# Shaping a minibinder against a DUF2203 protein

The target is a DUF2203 domain-containing protein from the Bacteroidota/Chlorobiota group, and the sequence used may be just one domain of it. Its site combines helices, strands and loops, with aliphatic, aromatic and charged side chains.

Target sequence: MRTFATAMQYHHVIHFMLAEAQAMLPQVIATLTEIRDLKHELDERGYDIRGHRYFTSLGTNGTAAYPPNVDKIIQLHQGLISQGVQVKDIEIGLVDFPTLRRNGEEVYLCFKLGEESIEYWHSIEDGFPGRQALDTL

Starting minibinder, 86 residues: MKLSEEEKKRAYFEAQFNLLLAMQDIKKGKGKTTQEVLLDFFYRLAPVFTNEEIEELVMADPEYANNPLIREALEEFLRRVEERRR

Structure prediction before any mutation:
């Protein structure tokens, strides 16, 4: 019963307590910063990540080999999502941590690079524009 | 050609990252609809995974299995692949 009801009620398997998400932030910040910097370097060189396909060795950049920067970005991204962190925008460094309100509602703790800590949450439906201060959680 | 499980994982991770980038473009008002983006995600998997394996990937992940837009795109992808085989 519990497992079935949980699967039918939630989008995510991993949910964070606020303290857990806060404790992860140094690692999350470092990872998001590295992703952004590597992506920026590729963008400055005109490399189109989306034009590279695993089995057609030819993309818009004409490379036969997968560049190390792209491999690193993909590894870093997977490191975040495998821990349950929802990566929403790598340009501004926006991530969501699934969590449960006291009433049982599944929502996101929300963090963006440049912020000092997790200070906001929003519903899954409202997204980043609907951010609210933690005192309303 | 038979791919290793590690090569399949890398292809899947690449497809997931490209999906993130495509969803960012939608938020900026650029590019494709959500359905087109999800179809492209499945088309990136098609050279690496069988149709049955793609179904299993979707159904094994609750975030995908419980998302009606992803399920609708999967059904449309499978329909298009079957039509091309005729």
């Amino acid at each position: 019963m519990r497992t079935f009801a949980t699967a039918m009620q939630y989008h995510h398997v991993i949910h964070f307590m606020l303290a857990e998400a806060q404790a992860m932030l140094p690692q999350v910040i470092a990872t998001l910063t590295e992703i952004r910097d590597l992506k920026h370097e590729l963008d400055e060189r005109g490399y189109d990540i989306r034009g590279h396909r695993y089995f057609t060795s030819l993309g818009t950049n004409g490379t036969a080999a997968y560049p190390p920067n792209v491999d690193k970005i993909i590894q870093l991204h997977q490191g975040l999502i495998s821990q349950g962190v929802q990566v929403k925008d790598i340009e501004i460094g926006l991530v969501d941590f699934p969590t449960l309100r006291r009433n049982g509602e599944e929502v996101y703790l929300c963090f963006k690079l440049g912020e000092e800590s997790i200070e906001y949450w929003h519903s899954i439906e409202d997204g980043f524009p609907g951010r609210q201060a933690l005192d309303t959680l | 050609m038979k791919l290793s499980e590690e090569e399949k994982k890398r292809a899947y991770f690449e497809a997931q990252f490209n999906l993130l980038l495509a969803m960012q473009d939608i938020k900026k008002g650029k590019g494709k609809t959500t359905q087109e983006v999800l179809l492209d995600f499945f088309y990136r998997l098609a050279p690496v995974f069988t149709n049955e394996e793609i179904e299993e990937l979707v159904m094994a992940d609750p975030e995908y299995a419980n998302n009606p837009l992803i399920r609708e795109a999967l059904e449309e992808f499978l329909r298009r692949v079957e039509e091309r085989r005729r």

Every structure and outcome here is computed, and nothing has been measured at the bench. Mutations are always in the binder, and each trial is built on and compared with the current lead, the best design up to that point.

## The face of helix 1

Trial 1 is Q16H+L21M+N66I. Binder Gln16 hydrogen-bonds to target Gln78, Leu21 rests against target Lys39, Ile49, Arg50 and Ile90, and Asn66 grazes target Tyr10. If these mutations are engineered in, the target is predicted to find the binder a far looser partner. The pose shifts: His16 bonds to target His77, Met21 misses target Ile90, and Ile66 meets target Ile124 and Glu125. No single mutation can be blamed.

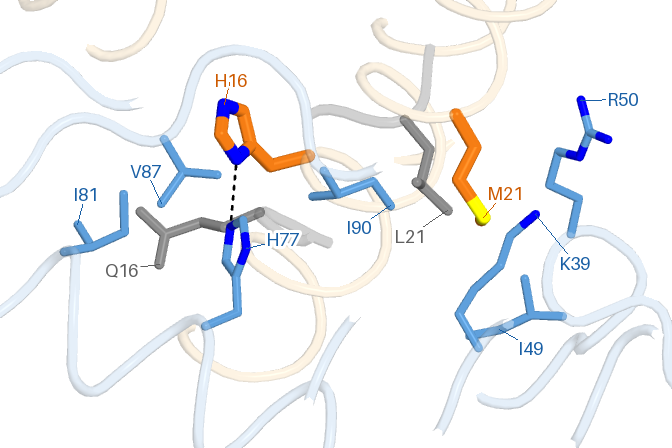
L21M and Q16H near target Arg50, His77 and Ile90, with old side chains gray, new ones orange and target residues blue. Dashes in these pictures mark polar contacts in a single prediction; only those that persist from model to model count as bonds in the text.

Trial 2, Q16V, changes only the glutamine that bonds to target Gln78. For Q16V, predicted binding is far lower. No reliable pose emerges. Valine's short, β-branched side chain cannot hydrogen-bond and suits helices less well, either of which may matter.

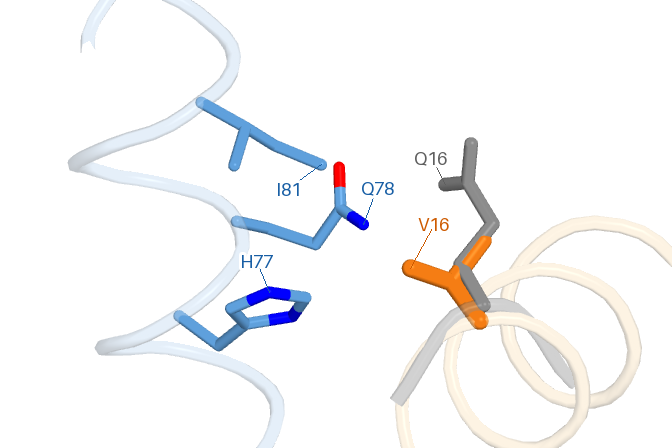
Q16V laid onto the earlier design's pose, beside target His77, Gln78 and Ile81.

Trial 3, L21I, reshapes the leucine lying against target Lys39, Ile49, Arg50 and Ile90. With L21I, the binder is expected to hold the target more loosely. Ile21 keeps only Arg50 and Ile90 of those partners. Branching nearer the backbone probably fills this space less well, and new contacts from binder helix 2 do not compensate.

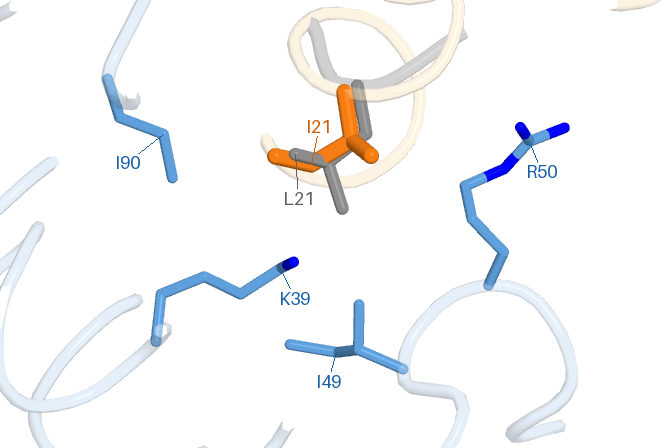
L21I among target Lys39, Ile49, Arg50 and Ile90.

Trial 4 is F17W+L20F+R44K. Binder Phe17 occupies a pocket of target Ile49, Ile73, Ile74, His77 and Ile90. Leu20 touches target His77, Val87 and Lys88, while Arg44 bonds to the backbone of target Arg50. With these built in, the target should find a much weaker partner, by prediction. The variant has no dependable pose. Two enlarged neighbors may overcrowd the site, though their effects are not separated from the lysine's.

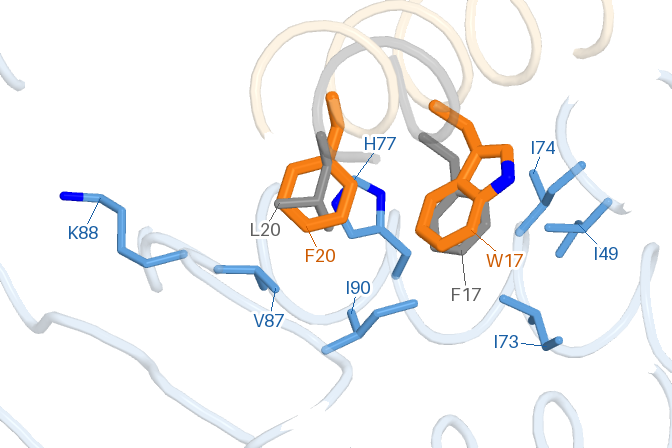
F17W and L20F with target Ile49, Ile73, His77, Val87 and Ile90.

Trial 5, E14A, trims a glutamate that hydrogen-bonds to target Tyr66 and leans on both that ring and target Ile74. For E14A, computed binding is higher, and this variant becomes the current lead. Ala14 still touches the tyrosine. Placing a charge against nonpolar groups probably costs more than the hydrogen bond returns, and alanine also favors helices.

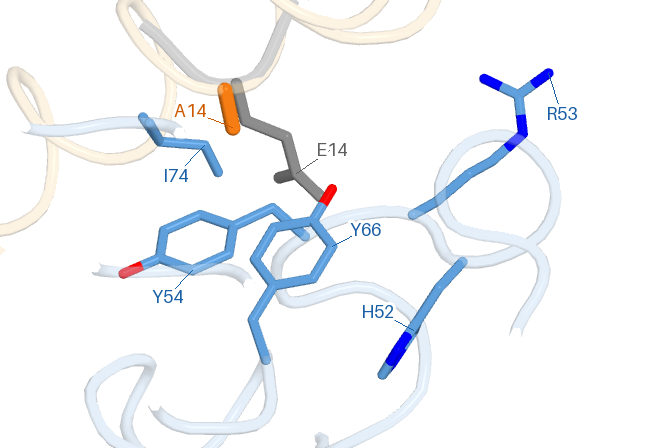
E14A beside target Tyr54, Tyr66 and Ile74.

Trial 6 is R10N+A11M+Y43A. Binder Arg10 lies against target Tyr54, Ala11 brushes the same ring, and Tyr43 has no lasting partner. This variant is predicted to bind about as well as the current lead and is not kept. Met11 reaches target Tyr54 and Phe55 while Asn10 lets go, so gain and loss may cancel.

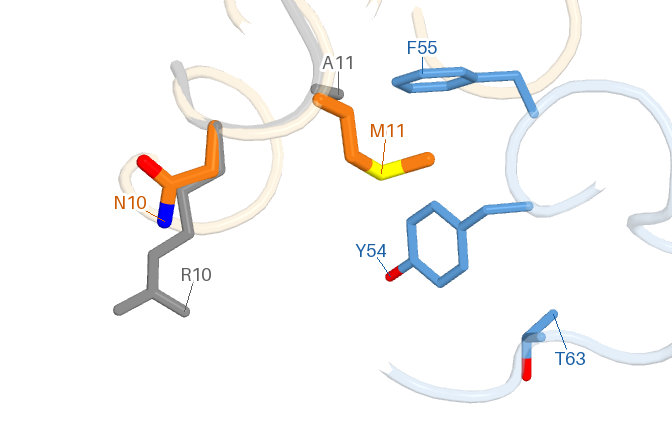
A11M and R10N near target Tyr54 and Phe55.

## The isoleucine pocket

Trial 7, F17A, removes the ring sitting among target Ile49, Ile73, Ile74, His77 and Ile90. If alanine goes here, the target is predicted to find the binder a far looser partner. No trustworthy pose remains, suggesting that burial of this ring anchors the complex.

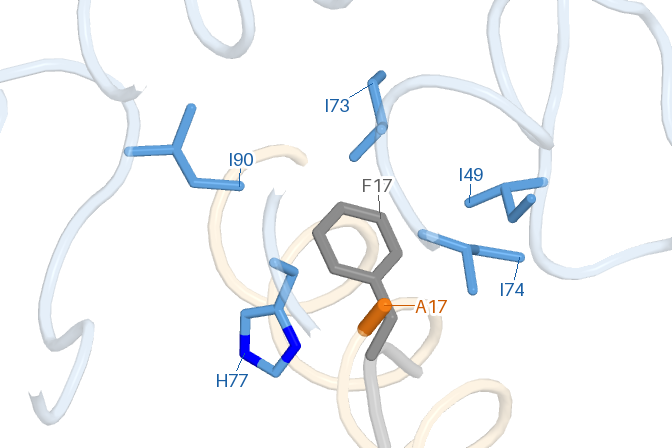
F17A with target Ile49, Ile73, Ile74, His77 and Ile90.

Trial 8, F17L+L21F+Y43S, changes that same ring, the leucine touching target Ile49, Arg50 and Ile90, and the binder's unengaged Tyr43. For this combination, modelled binding is far lower. Leu17 falls short of target Ile49 and Ile90, Phe21 trades target Arg50 for Lys39, and the backbone of Ser43 bonds to target Arg53. A ring one turn along the helix apparently cannot stand in for Phe17.

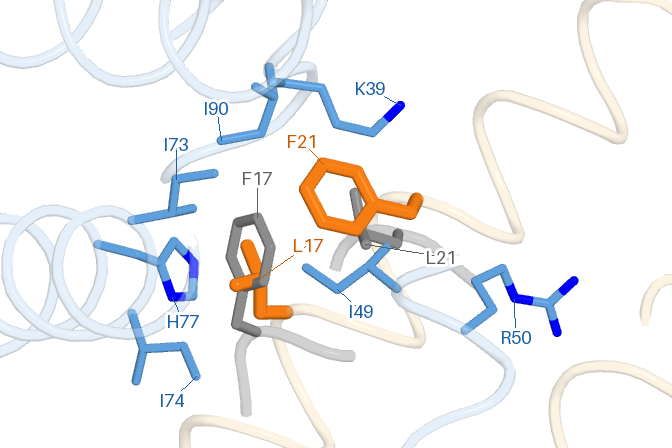
F17L and L21F among target Lys39, Ile49, Ile73 and Ile90.

Trial 9 is F17L+L20F+N66L. Besides the pocket ring, it replaces Leu20, against target His77, Val87 and Lys88, and Asn66, now bonded to the backbone of target Tyr10. So altered, the binder is expected to bind more loosely. Leu17 again misses target Ile49 and Ile90, although Phe20 adds target Asp89 and Ile90, and Leu66 meets target His11. Extra packing nearby seems not to repay an underfilled pocket.

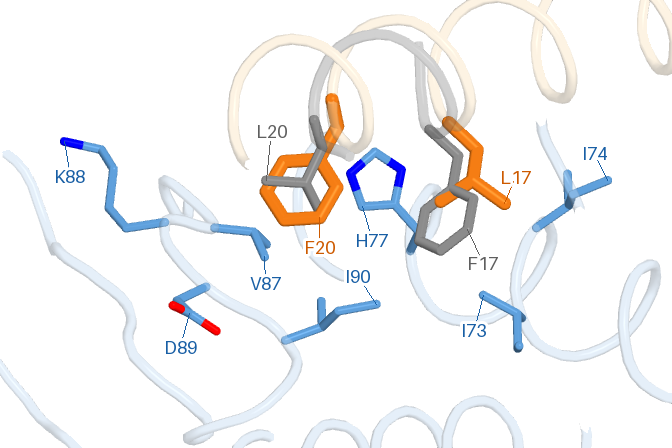
F17L and L20F with target Ile73, His77, Val87, Asp89 and Ile90.

## The target's loops

Trial 10 is L3D+R44Q+P62Q. Binder Leu3 touches target Phe55, and Pro62 touches target Val13. Arg44 bonds to the target's Arg50 backbone while lying against its like-charged Arg53. If these go in, the target is predicted to find an essentially unchanged partner, so the current lead stays. Asp3 disengages, Gln44 meets target Phe55, and Gln62 adds bonds to the backbone of target Tyr10 and His12. These exchanges may balance.

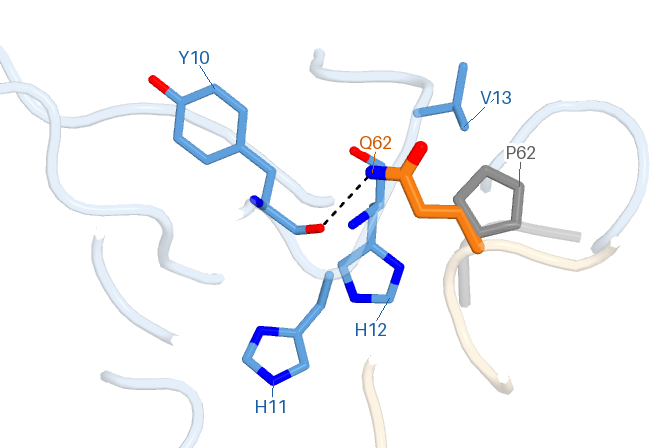
P62Q beside target Tyr10, His11, His12 and Val13.

Trial 11 is N18I+P47Y+N51P. Binder Asn18 only skims target Ile49, Arg50 and Tyr66, and neither Pro47 nor Asn51 holds a contact. For this trio, predicted binding is higher, and all three join E14A in the current lead. Ile18 settles against target Arg50 and Phe55, Tyr47 grazes the target loop around Thr56, and Pro51 stays clear. The pose shifts, and binder Phe17 exchanges target Ile74 for Ile35. Nonpolar packing by Ile18 is a plausible cause, but it is not isolated.

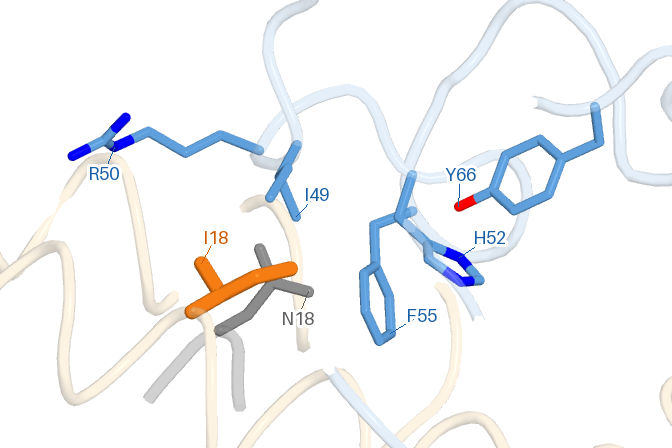
N18I near target Ile49, Arg50, Phe55 and Tyr66.

## Along the target's helices and strands

Trial 12, Q16T, replaces a glutamine that now rests on target Ile81. With threonine here, the binder is computed to bind far more loosely. Thr16 scarcely reaches target His77, the pose moves, and binder Phe17 loses target Ile35. As with valine, a short branched residue seems unable to seat the helix as glutamine does.

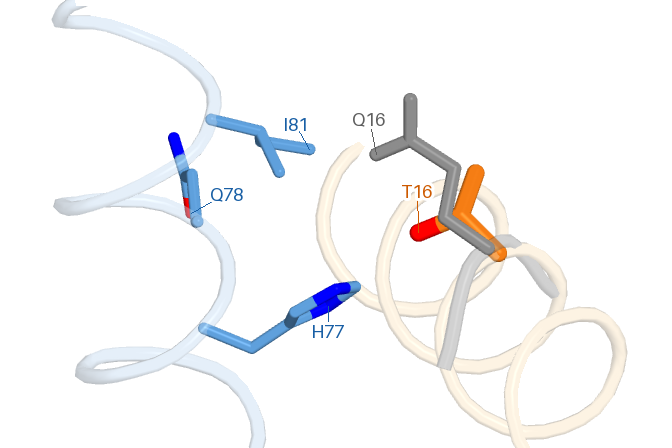
Q16T beside target His77, Gln78 and Ile81.

Trial 13, D61N, neutralizes a binder loop aspartate that forms a salt bridge with target Lys88. If D61N is introduced, the target is expected to find a looser partner. Asn61 keeps no stable contact, and binder Glu63 leaves target Tyr108. Since the side chain hardly changes size, charge is probably what counts.

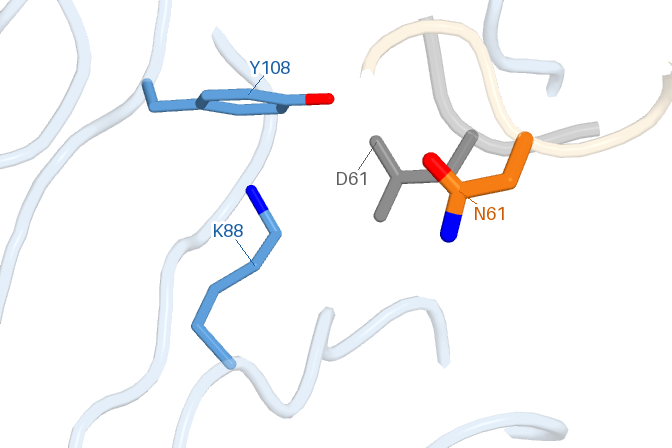
D61N with target Lys88 and Tyr108.

Trial 14, R10Y, replaces an arginine that now only brushes target Tyr54. For R10Y, predicted binding is about steady, and the mutation is not retained. The new tyrosine lies against target Tyr54, Asp71 and Ile74 and hydrogen-bonds to the aspartate. These added contacts do not explain the flat result.

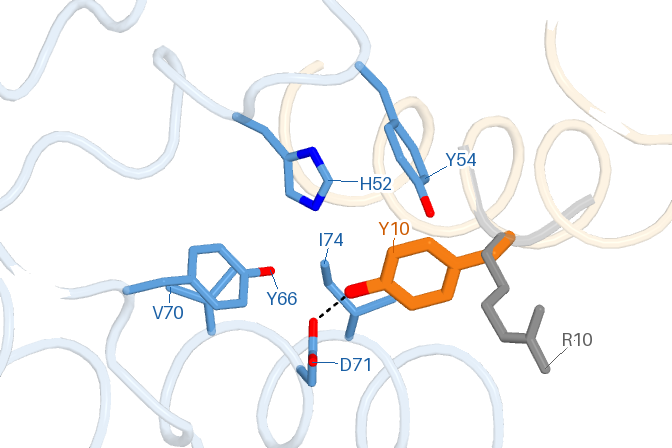
R10Y near target Tyr54, Asp71 and Ile74.

Trial 15, Q16Y, returns to the glutamine against target Ile81. Carrying tyrosine, the binder is predicted to hold on far more weakly. Tyr16 touches target His77 and Ile81, but the pose shifts, taking binder Phe17 off target Ile35 and binder Leu3 and Ala11 off target Tyr54. The bulky ring may lever helix 1 out of place.

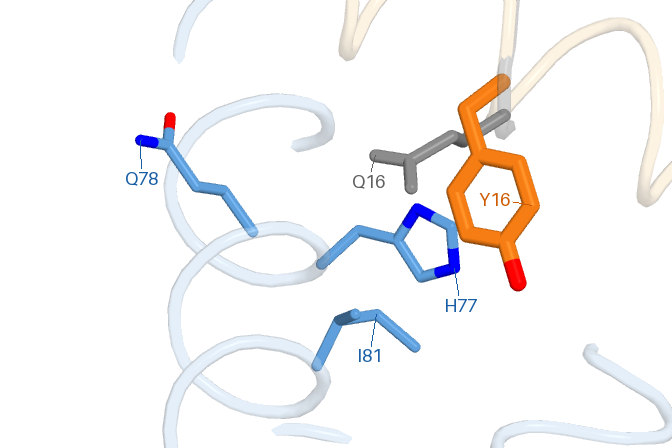
Q16Y beside target His77, Gln78 and Ile81.

## Helix 2 and the rim

Trial 16 is D25W+R44D+F49L. Binder Asp25 forms a salt bridge with target Arg50, Arg44 rests on that arginine and bonds to its backbone, and Phe49 touches target Phe55. If all three are changed, the target is predicted to find a much looser partner. In a shifted pose, Trp25 touches target Arg50 without pairing its charge, Asp44 meets target Phe55, and Leu49 disengages. Losing both polar links to the arginine probably contributes.

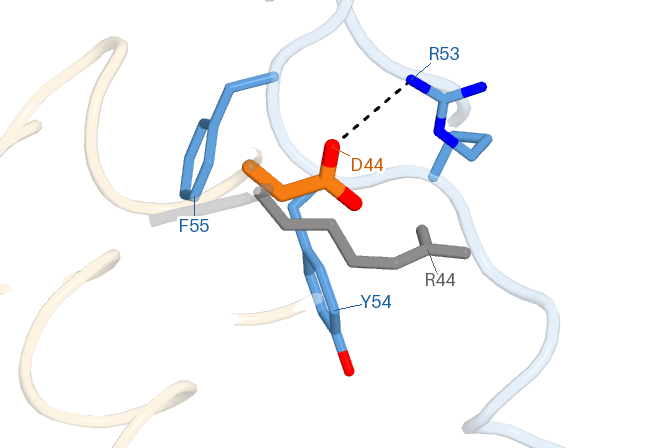
R44D, with the old binder laid onto the new pose, near target Arg53, Tyr54 and Phe55.

Trial 17 is E7Q+F13E+Y47P. Binder Glu7 skims target Tyr54, Phe13 lies on target Gln78, and Tyr47 grazes target Tyr54, Thr56 and Ser57. For this set, computed binding is roughly level, and the current lead stands. Gln7 bonds to the backbone of target Gly62, Glu13 still touches target Gln78, and Pro47 has no steady partner. Neither replaced ring appears essential.

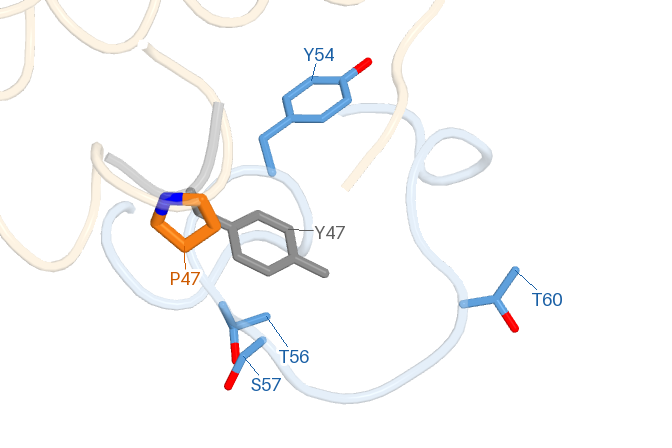
Y47P beside target Tyr54, Thr56 and Ser57.

Trial 18, R44E, reverses the charge of the residue bonded to the backbone of target Arg50. With R44E, the binder is expected to bind more loosely. Glu44 gains a salt bridge to target Arg53, but the backbone bond is lost and the pose shifts, parting binder Ala14 from target Phe55 and binder Phe17 from target Ile35. Neutral glutamine is tolerated in trial 10's combination, so the trouble may be an acid drawing the binder into a poorer position.

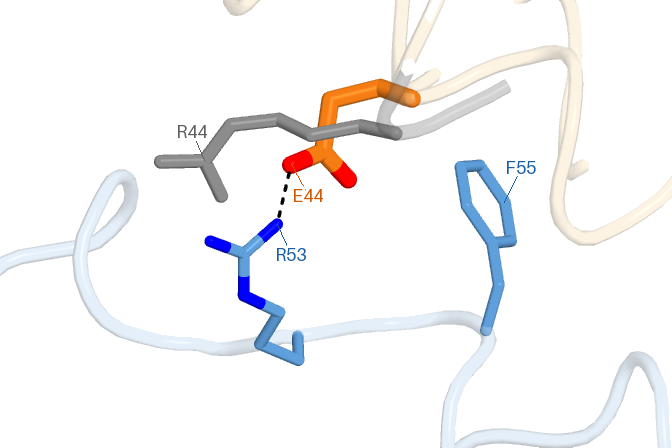
R44E, with the old binder laid onto the new pose, near target Arg53 and Phe55.

Trial 19 is F13E+Y47P+E63Q. It again replaces the rings near target Gln78 and Thr56, and also changes Glu63, which pairs with target Lys88, touches target Tyr108 and Ile124, and sits near the target's like-charged Asp96. With these engineered in, the target is predicted to find much the same partner, and none is kept. Gln63 retains the packing and hydrogen-bonds to target Lys88 and the target's Ile124 backbone. These bonds and reduced repulsion may offset the lost salt bridge.

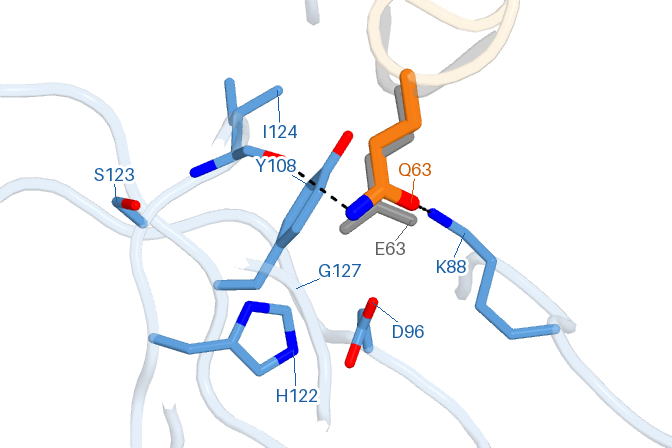
E63Q among target Lys88, Asp96, Tyr108 and Ile124.

## The interface as a whole

The best design carries E14A+N18I+P47Y+N51P. It is predicted to bind far better than the starting design, with a confidently modelled interface.

Final sequence: MKLSEEEKKRAYFAAQFILLLAMQDIKKGKGKTTQEVLLDFFYRLAYVFTPEEIEELVMADPEYANNPLIREALEEFLRRVEERRR

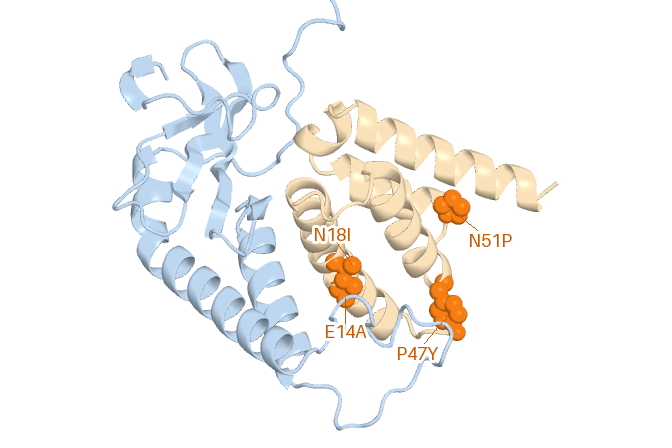
The final complex, with the target pale blue, the binder pale orange and side chains that differ from the start as orange spheres.

The predictions favor a closely fitted nonpolar face on binder helix 1. Phe17 fills the target's isoleucine pocket, Leu20 covers target Val87 and Lys88, and Leu21 meets target Lys39 and Ile90. Small, uncharged alanine is preferred to glutamate at binder position 14. Ile18 adds packing against target Arg50 and Phe55, though its benefit is seen only in combination. At binder position 16, unbranched, polar glutamine outperforms every replacement tried.

Around this core, the predictions favor complementary charges. Binder Asp61, facing target Lys88, and binder Arg44, at the target's Arg50 backbone, each have support from a single mutation. Binder Asp25, Lys27 and Lys28 pair with target Arg50, Asp89 and Glu91 respectively, but are not tested individually. Binder positions 10, 13, 47 and 63 appear more forgiving.

On these predictions, the binder changes to avoid are shrinking Phe17, putting β-branched or aromatic residues at 16, swapping Leu21 for isoleucine, neutralizing Asp61 and making position 44 acidic. An extra contact at the rim seems worth little if it unseats helix 1.